Student: What is the target, and where does the binder sit?

Tutor: It is a monooxygenase sequence from an unclassified Thauera, possibly a single domain. The site spans strands, a helical stretch and nearby loops.

Student: These are the starting sequences.

Target: MSTVFIALQTNEETRPIIEAILQDNPTAVVDEQPAMVKINAERELVVRRETIEEITGSEYDLQSLQVNLITMSGNLDQTDDEIRLFWKA

Binder, a 93-residue minibinder: GEEEYEYFNIRLNFSDEELEEVLEFIGREYGEEFAEFFEVIRREKRAGSSRRTIRRAARRFVREKLRNAPPEEMAGFNDWNIDAYVRLVFLEQ

Computed backbone of the complex, before any changes:
Amino acid sequence: MSTVFIALQTNEETRPIIEAILQDNPTAVVDEQPAMVKINAERELVVRRETIEEITGSEYDLQSLQVNLITMSGNLDQTDDEIRLFWKA
Amino acid sequence: GEEEYEYFNIRLNFSDEELEEVLEFIGREYGEEFAEFFEVIRREKRAGSSRRTIRRAARRFVREKLRNAPPEEMAGFNDWNIDAYVRLVFLEQ
Repeated sequence: MSTVFIALQTNEETRPIIEAILQDNPTAVVDEQPAMVKINAERELVVRRETIEEITGSEYDLQSLQVNLITMSGNLDQTDDEIRLFWKA
Repeated sequence: GEEEYEYFNIRLNFSDEELEEVLEFIGREYGEEFAEFFEVIRREKRAGSSRRTIRRAARRFVREKLRNAPPEEMAGFNDWNIDAYVRLVFLEQ
């Protein structure tokens, strides 16, 4: 079985993004560190623009995630509406 | 504007200690060749190379040095990750 993950800098911009990710990936496991948050999921992790917008109340451009990205692990599939990290089952 | 630029810098503005911890984390996740990867980027930065040139050098390193790496490690070197790593090097003093 293969874990995917995304690691983001911990700051005021990423807090609602992390919340959105946990909402859309209910089995994900959070690893908090002083400078970053690593969010781990088995096989697949999705980041949805609409969920971020619901939480922040503002329009969000998913490309803006790059500003706070440290790294991510998994095959990357990207549209305007979501980012999906995955491994083949 | 200038305020937007400072906002982005603040969000990626690690202390020197925090940056070292982040780079060590990345090295643990993607293997010992990561120090060589970052040195390629650092060398290009010191030479004054354009960001495009630095990204090309980074991609070449991945293609040539990591071609036999496990799929999990190779998947960690997508374009988003490479751009993130270049930004981290530009935070170094």

Tutor: All structures and effects on binding here are computational predictions, not measurements. Each step mutates the binder and is compared with the current lead, the best design so far.

Student: We begin with Glu21 to Tyr in helix 2 and Leu88 to Tyr in helix 6. Glu21 grazes target Pro34; Leu88 has no steady contact.

Tutor: Predicted affinity decreases sharply, and no reliable pose emerges. The rings may be too bulky, but the old contacts explain little.

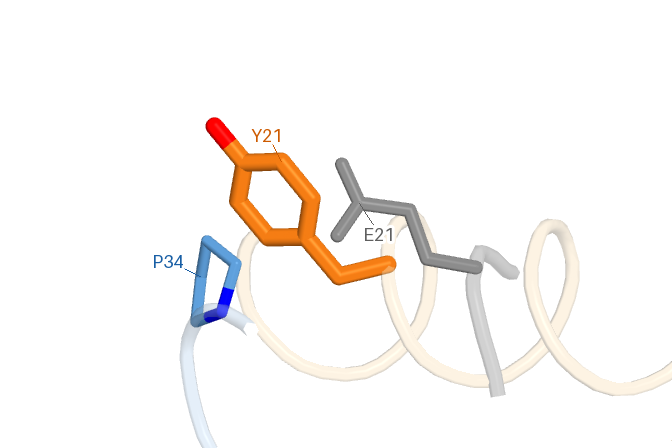
Glu21 to Tyr near target Pro34, with old side chains gray, new ones orange and target residues blue. In every panel, a dashed line is a polar contact in that particular model; a bond that most other predictions lack is treated as absent in the text.

Student: Next come Phe25 to Tyr, Ile26 to Met and Asp83 to Glu. In helix 2, Phe25 rests against target Phe5, Ala7, Met36 and Lys38, and Ile26 against Ile70. Asp83 brushes target Gln66.

Tutor: These are predicted to diminish binding greatly. Tyr25 loses target Phe5 and Ala7, Met26 only skims Ile70 and Thr71, and Glu83 has no steady partner. Weaker hydrophobic packing probably contributes.

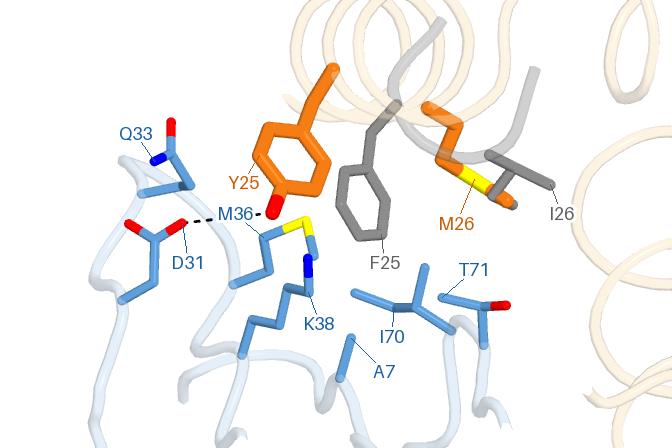
Phe25 to Tyr and Ile26 to Met near target Met36, Lys38 and Ile70.

Student: What about Phe25 to Tyr with Leu12 to Ile and Asn81 to Phe? Leu12, in a loop, touches target Asn68. Asn81, in helix 6, hydrogen-bonds to target Thr71 and the Met72 backbone.

Tutor: Predicted affinity decreases steeply, with no dependable placement. Phenylalanine cannot make those hydrogen bonds, though any of the mutations could be responsible.

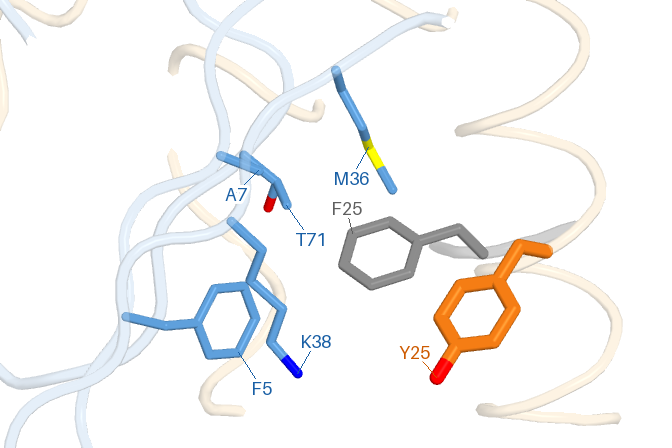
Phe25 to Tyr, overlaid on the earlier pose, near target Phe5, Ala7 and Met36.

Student: And Leu12 to Met with Trp80 to Leu? Trp80, in helix 6, nestles among target Leu65, Leu69, Met72, Leu76 and Ile83, and hydrogen-bonds to Gln78.

Tutor: The pair is predicted to diminish binding severely, leaving the pose uncertain. Leucine would probably underfill that greasy pocket, and it lacks the indole's hydrogen-bond donor.

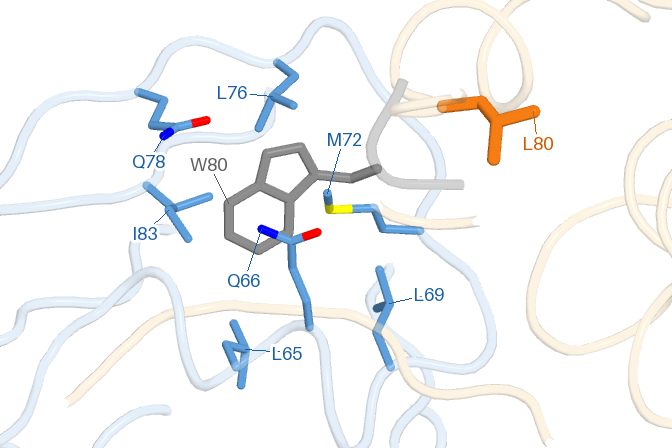
Trp80 to Leu, overlaid on the earlier pose, among target Leu65, Leu69 and Leu76.

Student: Now Glu21 to Ala, Tyr30 to His and Ala75 to Ser. Tyr30, in helix 2, hydrogen-bonds to target Thr71 and the Met72 backbone. Ala75, in helix 5, meets target Gly74 and Trp87.

Tutor: Predicted affinity increases, making this the current lead. His30 keeps the Thr71 bond, though not the backbone one here. Ser75 touches target Trp87, Ala21 has no steady partner, and binder Ile26 gains Thr71. The smaller ring may let the helix settle closer, but the credit cannot be divided.

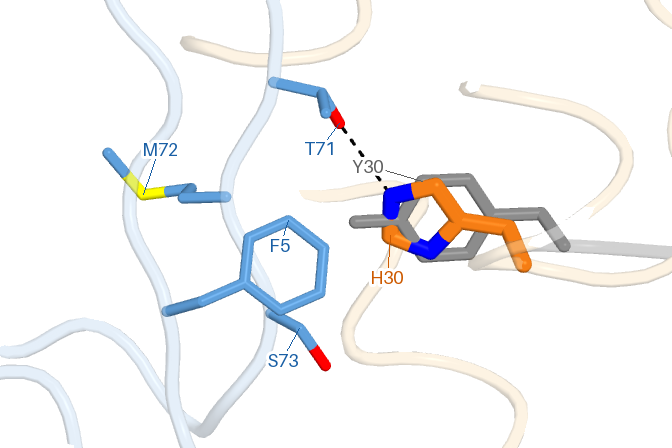
Tyr30 to His beside target Thr71, Met72 and Ser73.

Student: What of Asn78 to Tyr and Arg87 to Gly? Asn78, in a loop, touches target Leu76; Arg87, in helix 6, hydrogen-bonds to the target's Gln66 backbone.

Tutor: Predicted affinity decreases heavily, and the binder finds no clear position. Glycine removes that bonding side chain and may loosen the helix, while tyrosine may crowd the loop.

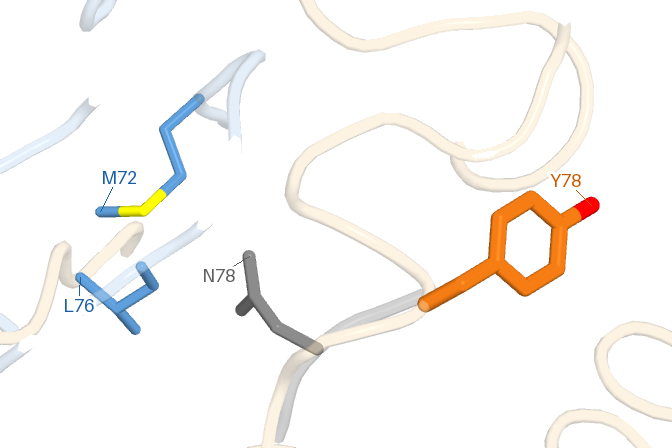
Asn78 to Tyr, overlaid on the earlier pose, near target Met72 and Leu76.

Student: Then Glu29 to Leu and Ala84 to Lys. Glu29, in helix 2, forms a salt bridge with target Lys38; Ala84, in helix 6, sits against target Leu69.

Tutor: They are predicted to diminish binding substantially. Lys84 reaches the target's Gln66 backbone and Ile70, but Leu29 cannot pair with a charge. Binder Arg11 also loses its salt bridge to target Glu13. Those losses may outweigh the gains.

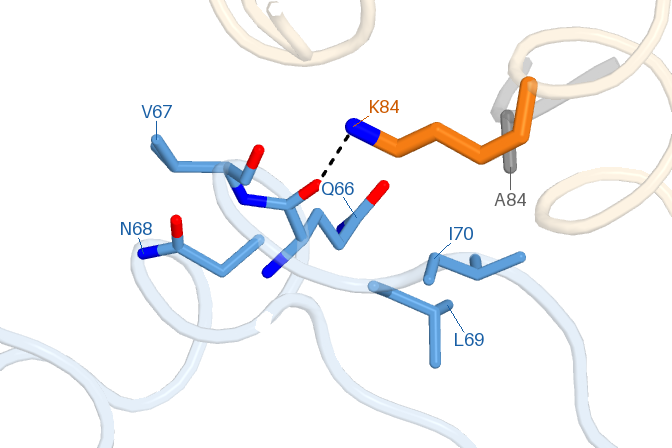
Ala84 to Lys near target Gln66, Leu69 and Ile70.

Student: How about Asn81 to Leu and Ala84 to Asp, the positions facing target Thr71 and Leu69?

Tutor: Predicted affinity decreases sharply, without a trustworthy pose. A likely reason is mismatched polarity: a hydrocarbon replaces a hydrogen-bonding amide, and a charge faces leucine.

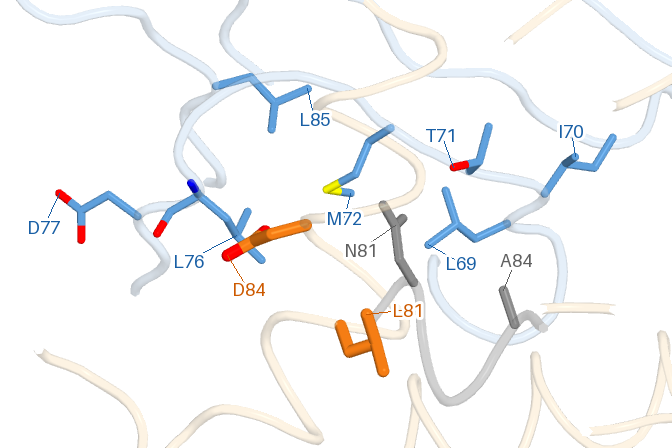
Asn81 to Leu and Ala84 to Asp, overlaid on the earlier pose, near target Leu69, Thr71 and Met72.

Student: Next are Leu12 to Phe, Phe14 to Asn and Tyr85 to Lys. Leu12 now touches target Gln9 and Asn68, and its loop neighbor Phe14 meets Gln9, Ala35 and Ile70. Tyr85, in helix 6, leans on target Thr71 and hydrogen-bonds to it.

Tutor: This set is predicted to diminish binding greatly, with no settled placement. Losing the Tyr85 ring and hydroxyl may matter, as may reshaping the loop.

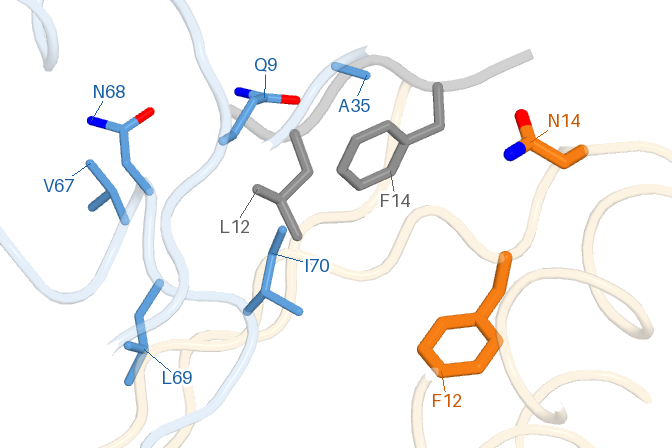
Phe14 to Asn and Leu12 to Phe, overlaid on the earlier pose, near target Gln9, Asn68 and Ile70.

Student: And Asn9 to Met, Phe14 to Met and Asn81 to Gln? Unlike the other two, Asn9 has no steady contact.

Tutor: Predicted affinity decreases markedly. Met9 stays unengaged, Met14 keeps only target Gln9, and Gln81 preserves the hydrogen bonds to Thr71 and Met72. Keeping those bonds is evidently not enough; the longer amide might shift the helix.

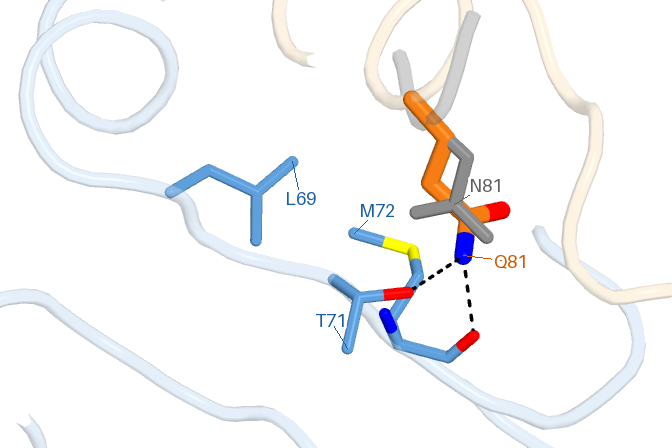
Asn81 to Gln beside target Leu69, Thr71 and Met72.

Student: Now Asn9 to Glu, Arg11 to Lys and Phe25 to Tyr. Arg11, in the loop, pairs with target Glu13 and touches Gln9 and Val67.

Tutor: The trio is predicted to diminish binding strongly. Glu9 finds no partner, and Lys11 merely grazes target Val67. Tyr25 hydrogen-bonds to target Lys38 but again loses Phe5 and Ala7, suggesting its hydroxyl draws the ring off that nonpolar patch.

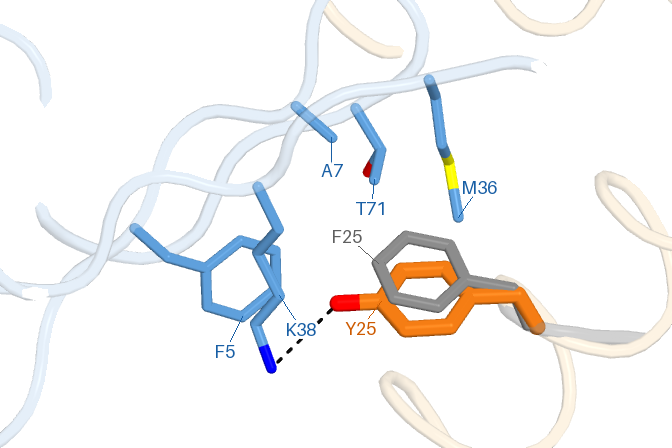
Phe25 to Tyr near target Phe5, Ala7, Met36 and Lys38.

Student: What about Phe14 to Leu and Glu92 to Leu? Phe14 still meets target Gln9, Ala35 and Ile70; Glu92, near the chain's end, has no steady contact.

Tutor: They are predicted to boost binding, and this becomes the current lead. Leu14 only brushes target Ala35 and Leu92 stays unengaged, while binder Ser75 gains a hydrogen bond to the target's Gly74 backbone. The mutated residues' own contacts do not explain the gain.

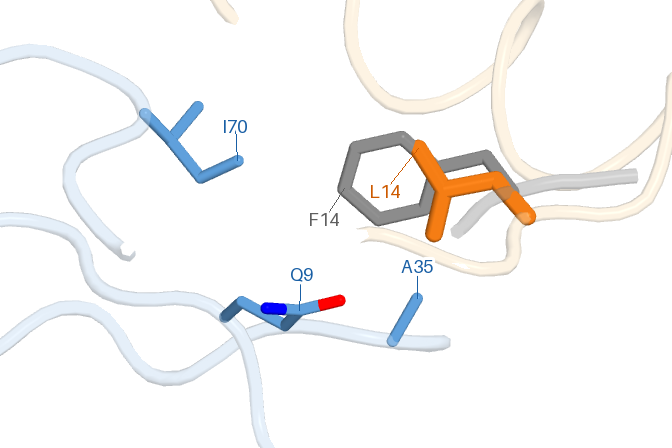
Phe14 to Leu near target Gln9, Ala35 and Ile70.

Student: Then Glu3 to Ser, Ile10 to Lys and Asn13 to Asp, near the binder's start. Only Asn13 reaches the target, skimming Gln9.

Tutor: Predicted affinity holds about steady, so the current lead stays. Asp13 skims the same residue and the others remain unengaged, probably explaining the tolerance.

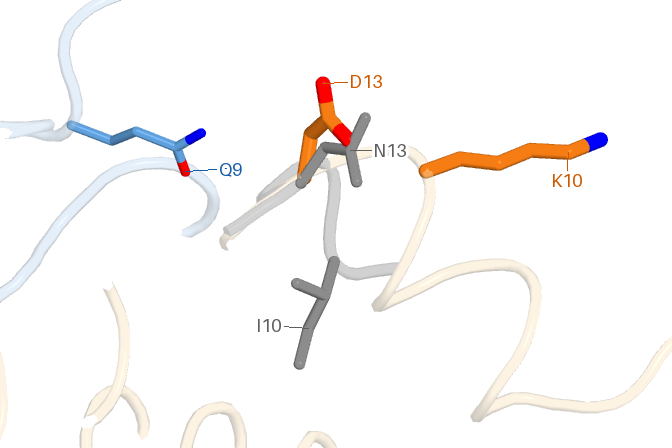
Asn13 to Asp and Ile10 to Lys, with target Gln9.

Student: And Glu4 to Pro in helix 1 with Arg63 to Glu in helix 4? Neither has a steady target contact.

Tutor: Predicted affinity decreases considerably. Neither replacement engages the target, yet binder His30 and Ser75 lose bonds that the current lead makes to the target backbone. Proline or the charge reversal may disturb the binder's fold.

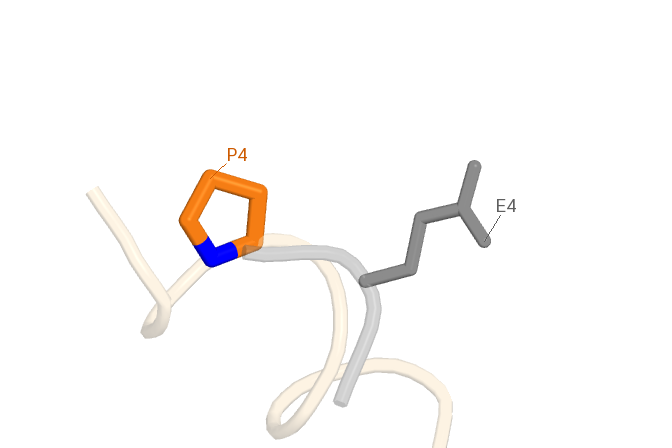
Glu4 to Pro, with no target residue close enough to draw.

Student: Next, Arg28 to Lys, Asn78 to Arg and Tyr85 to Gln. Arg28, in helix 2, grazes target Gln33, Asn78 now only brushes Met72, Gly74 and Leu76, and Tyr85 holds Thr71.

Tutor: These are predicted to diminish binding severely, and the pose is unresolved. Tyr85 has the firmest contact among them, so its loss is the likeliest cause.

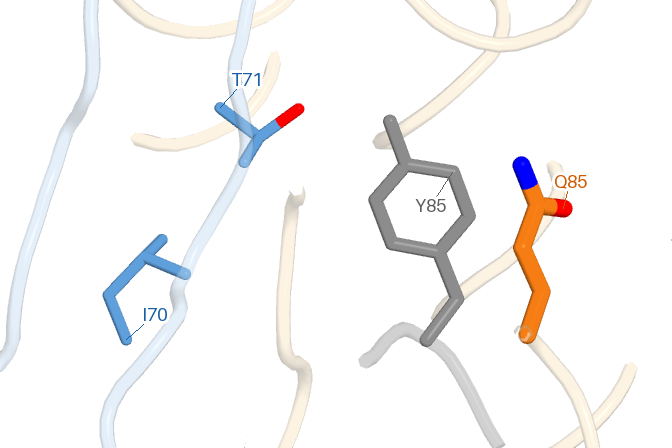
Tyr85 to Gln, overlaid on the earlier pose, near target Ile70 and Thr71.

Student: What of Leu12 to Gln and Asn78 to His? Leu12 rests against target Gln9, and Asn78 has those same light contacts.

Tutor: Predicted affinity is essentially unchanged, and neither is kept. Gln12 just skims target Gln9 and Asn11, while His78 settles against Met72 and Leu76, so loss and gain may cancel.

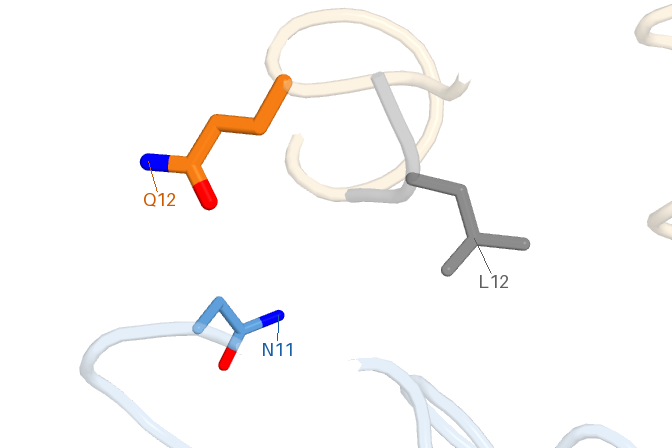
Leu12 to Gln near target Asn11, with the old binder overlaid on the new pose.

Student: Now Tyr7 to Ile and Asn81 to Asp. Tyr7, in helix 1, brushes target Gln63, Ser64 and Val67; Asn81 still bonds to Thr71 and the Met72 backbone.

Tutor: Predicted affinity decreases steeply, with no credible pose. Aspartate matches asparagine's size but lacks its donor and adds a charge, which may be costly here, though Ile7 could contribute.

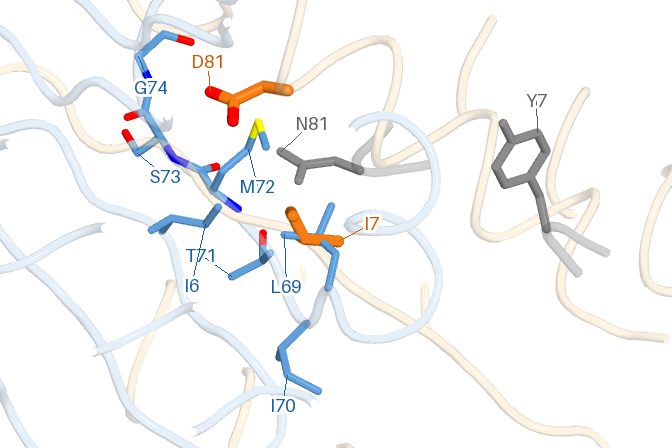
Tyr7 to Ile and Asn81 to Asp, overlaid on the earlier pose, near target Thr71 and Met72.

Student: Which design is best overall?

Tutor: The one carrying Phe14 to Leu, Glu21 to Ala, Tyr30 to His, Ala75 to Ser and Glu92 to Leu. Its predicted affinity is far above the start's, with a confidently modelled interface.

Its sequence is: GEEEYEYFNIRLNLSDEELEAVLEFIGREHGEEFAEFFEVIRREKRAGSSRRTIRRAARRFVREKLRNAPPEEMSGFNDWNIDAYVRLVFLLQ

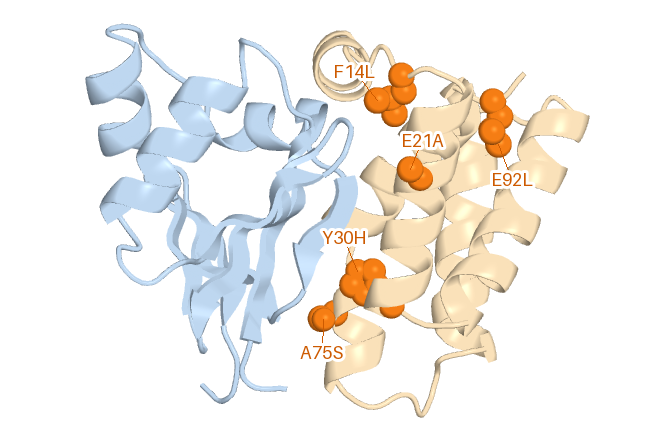
The final complex, with the target pale blue, the binder pale orange and changed side chains as orange spheres.

Student: So what does this target want?

Tutor: The predictions favor nonpolar packing around a polar center. Binder Trp80 fills the target's leucine-rich pocket, Phe25 covers Phe5, Ala7 and Met36, Val22 and Ile26 meet Ile70, and small Ala84 faces Leu69. Binder His30, Asn81 and Tyr85 hydrogen-bond to target Thr71, with His30 and Asn81 also reaching the Met72 backbone. At the edges, binder Glu29 pairs with target Lys38, Ser75 bonds to Ser73 and Gly74, and Arg87 to the Gln66 backbone.

Since mutations come in groups, individual blame is uncertain. Still, the predictions favor avoiding tyrosine at binder position 25, charge at 84, replacements for Trp80, Asn81 or Tyr85, and changes that could unsettle the binder's helices.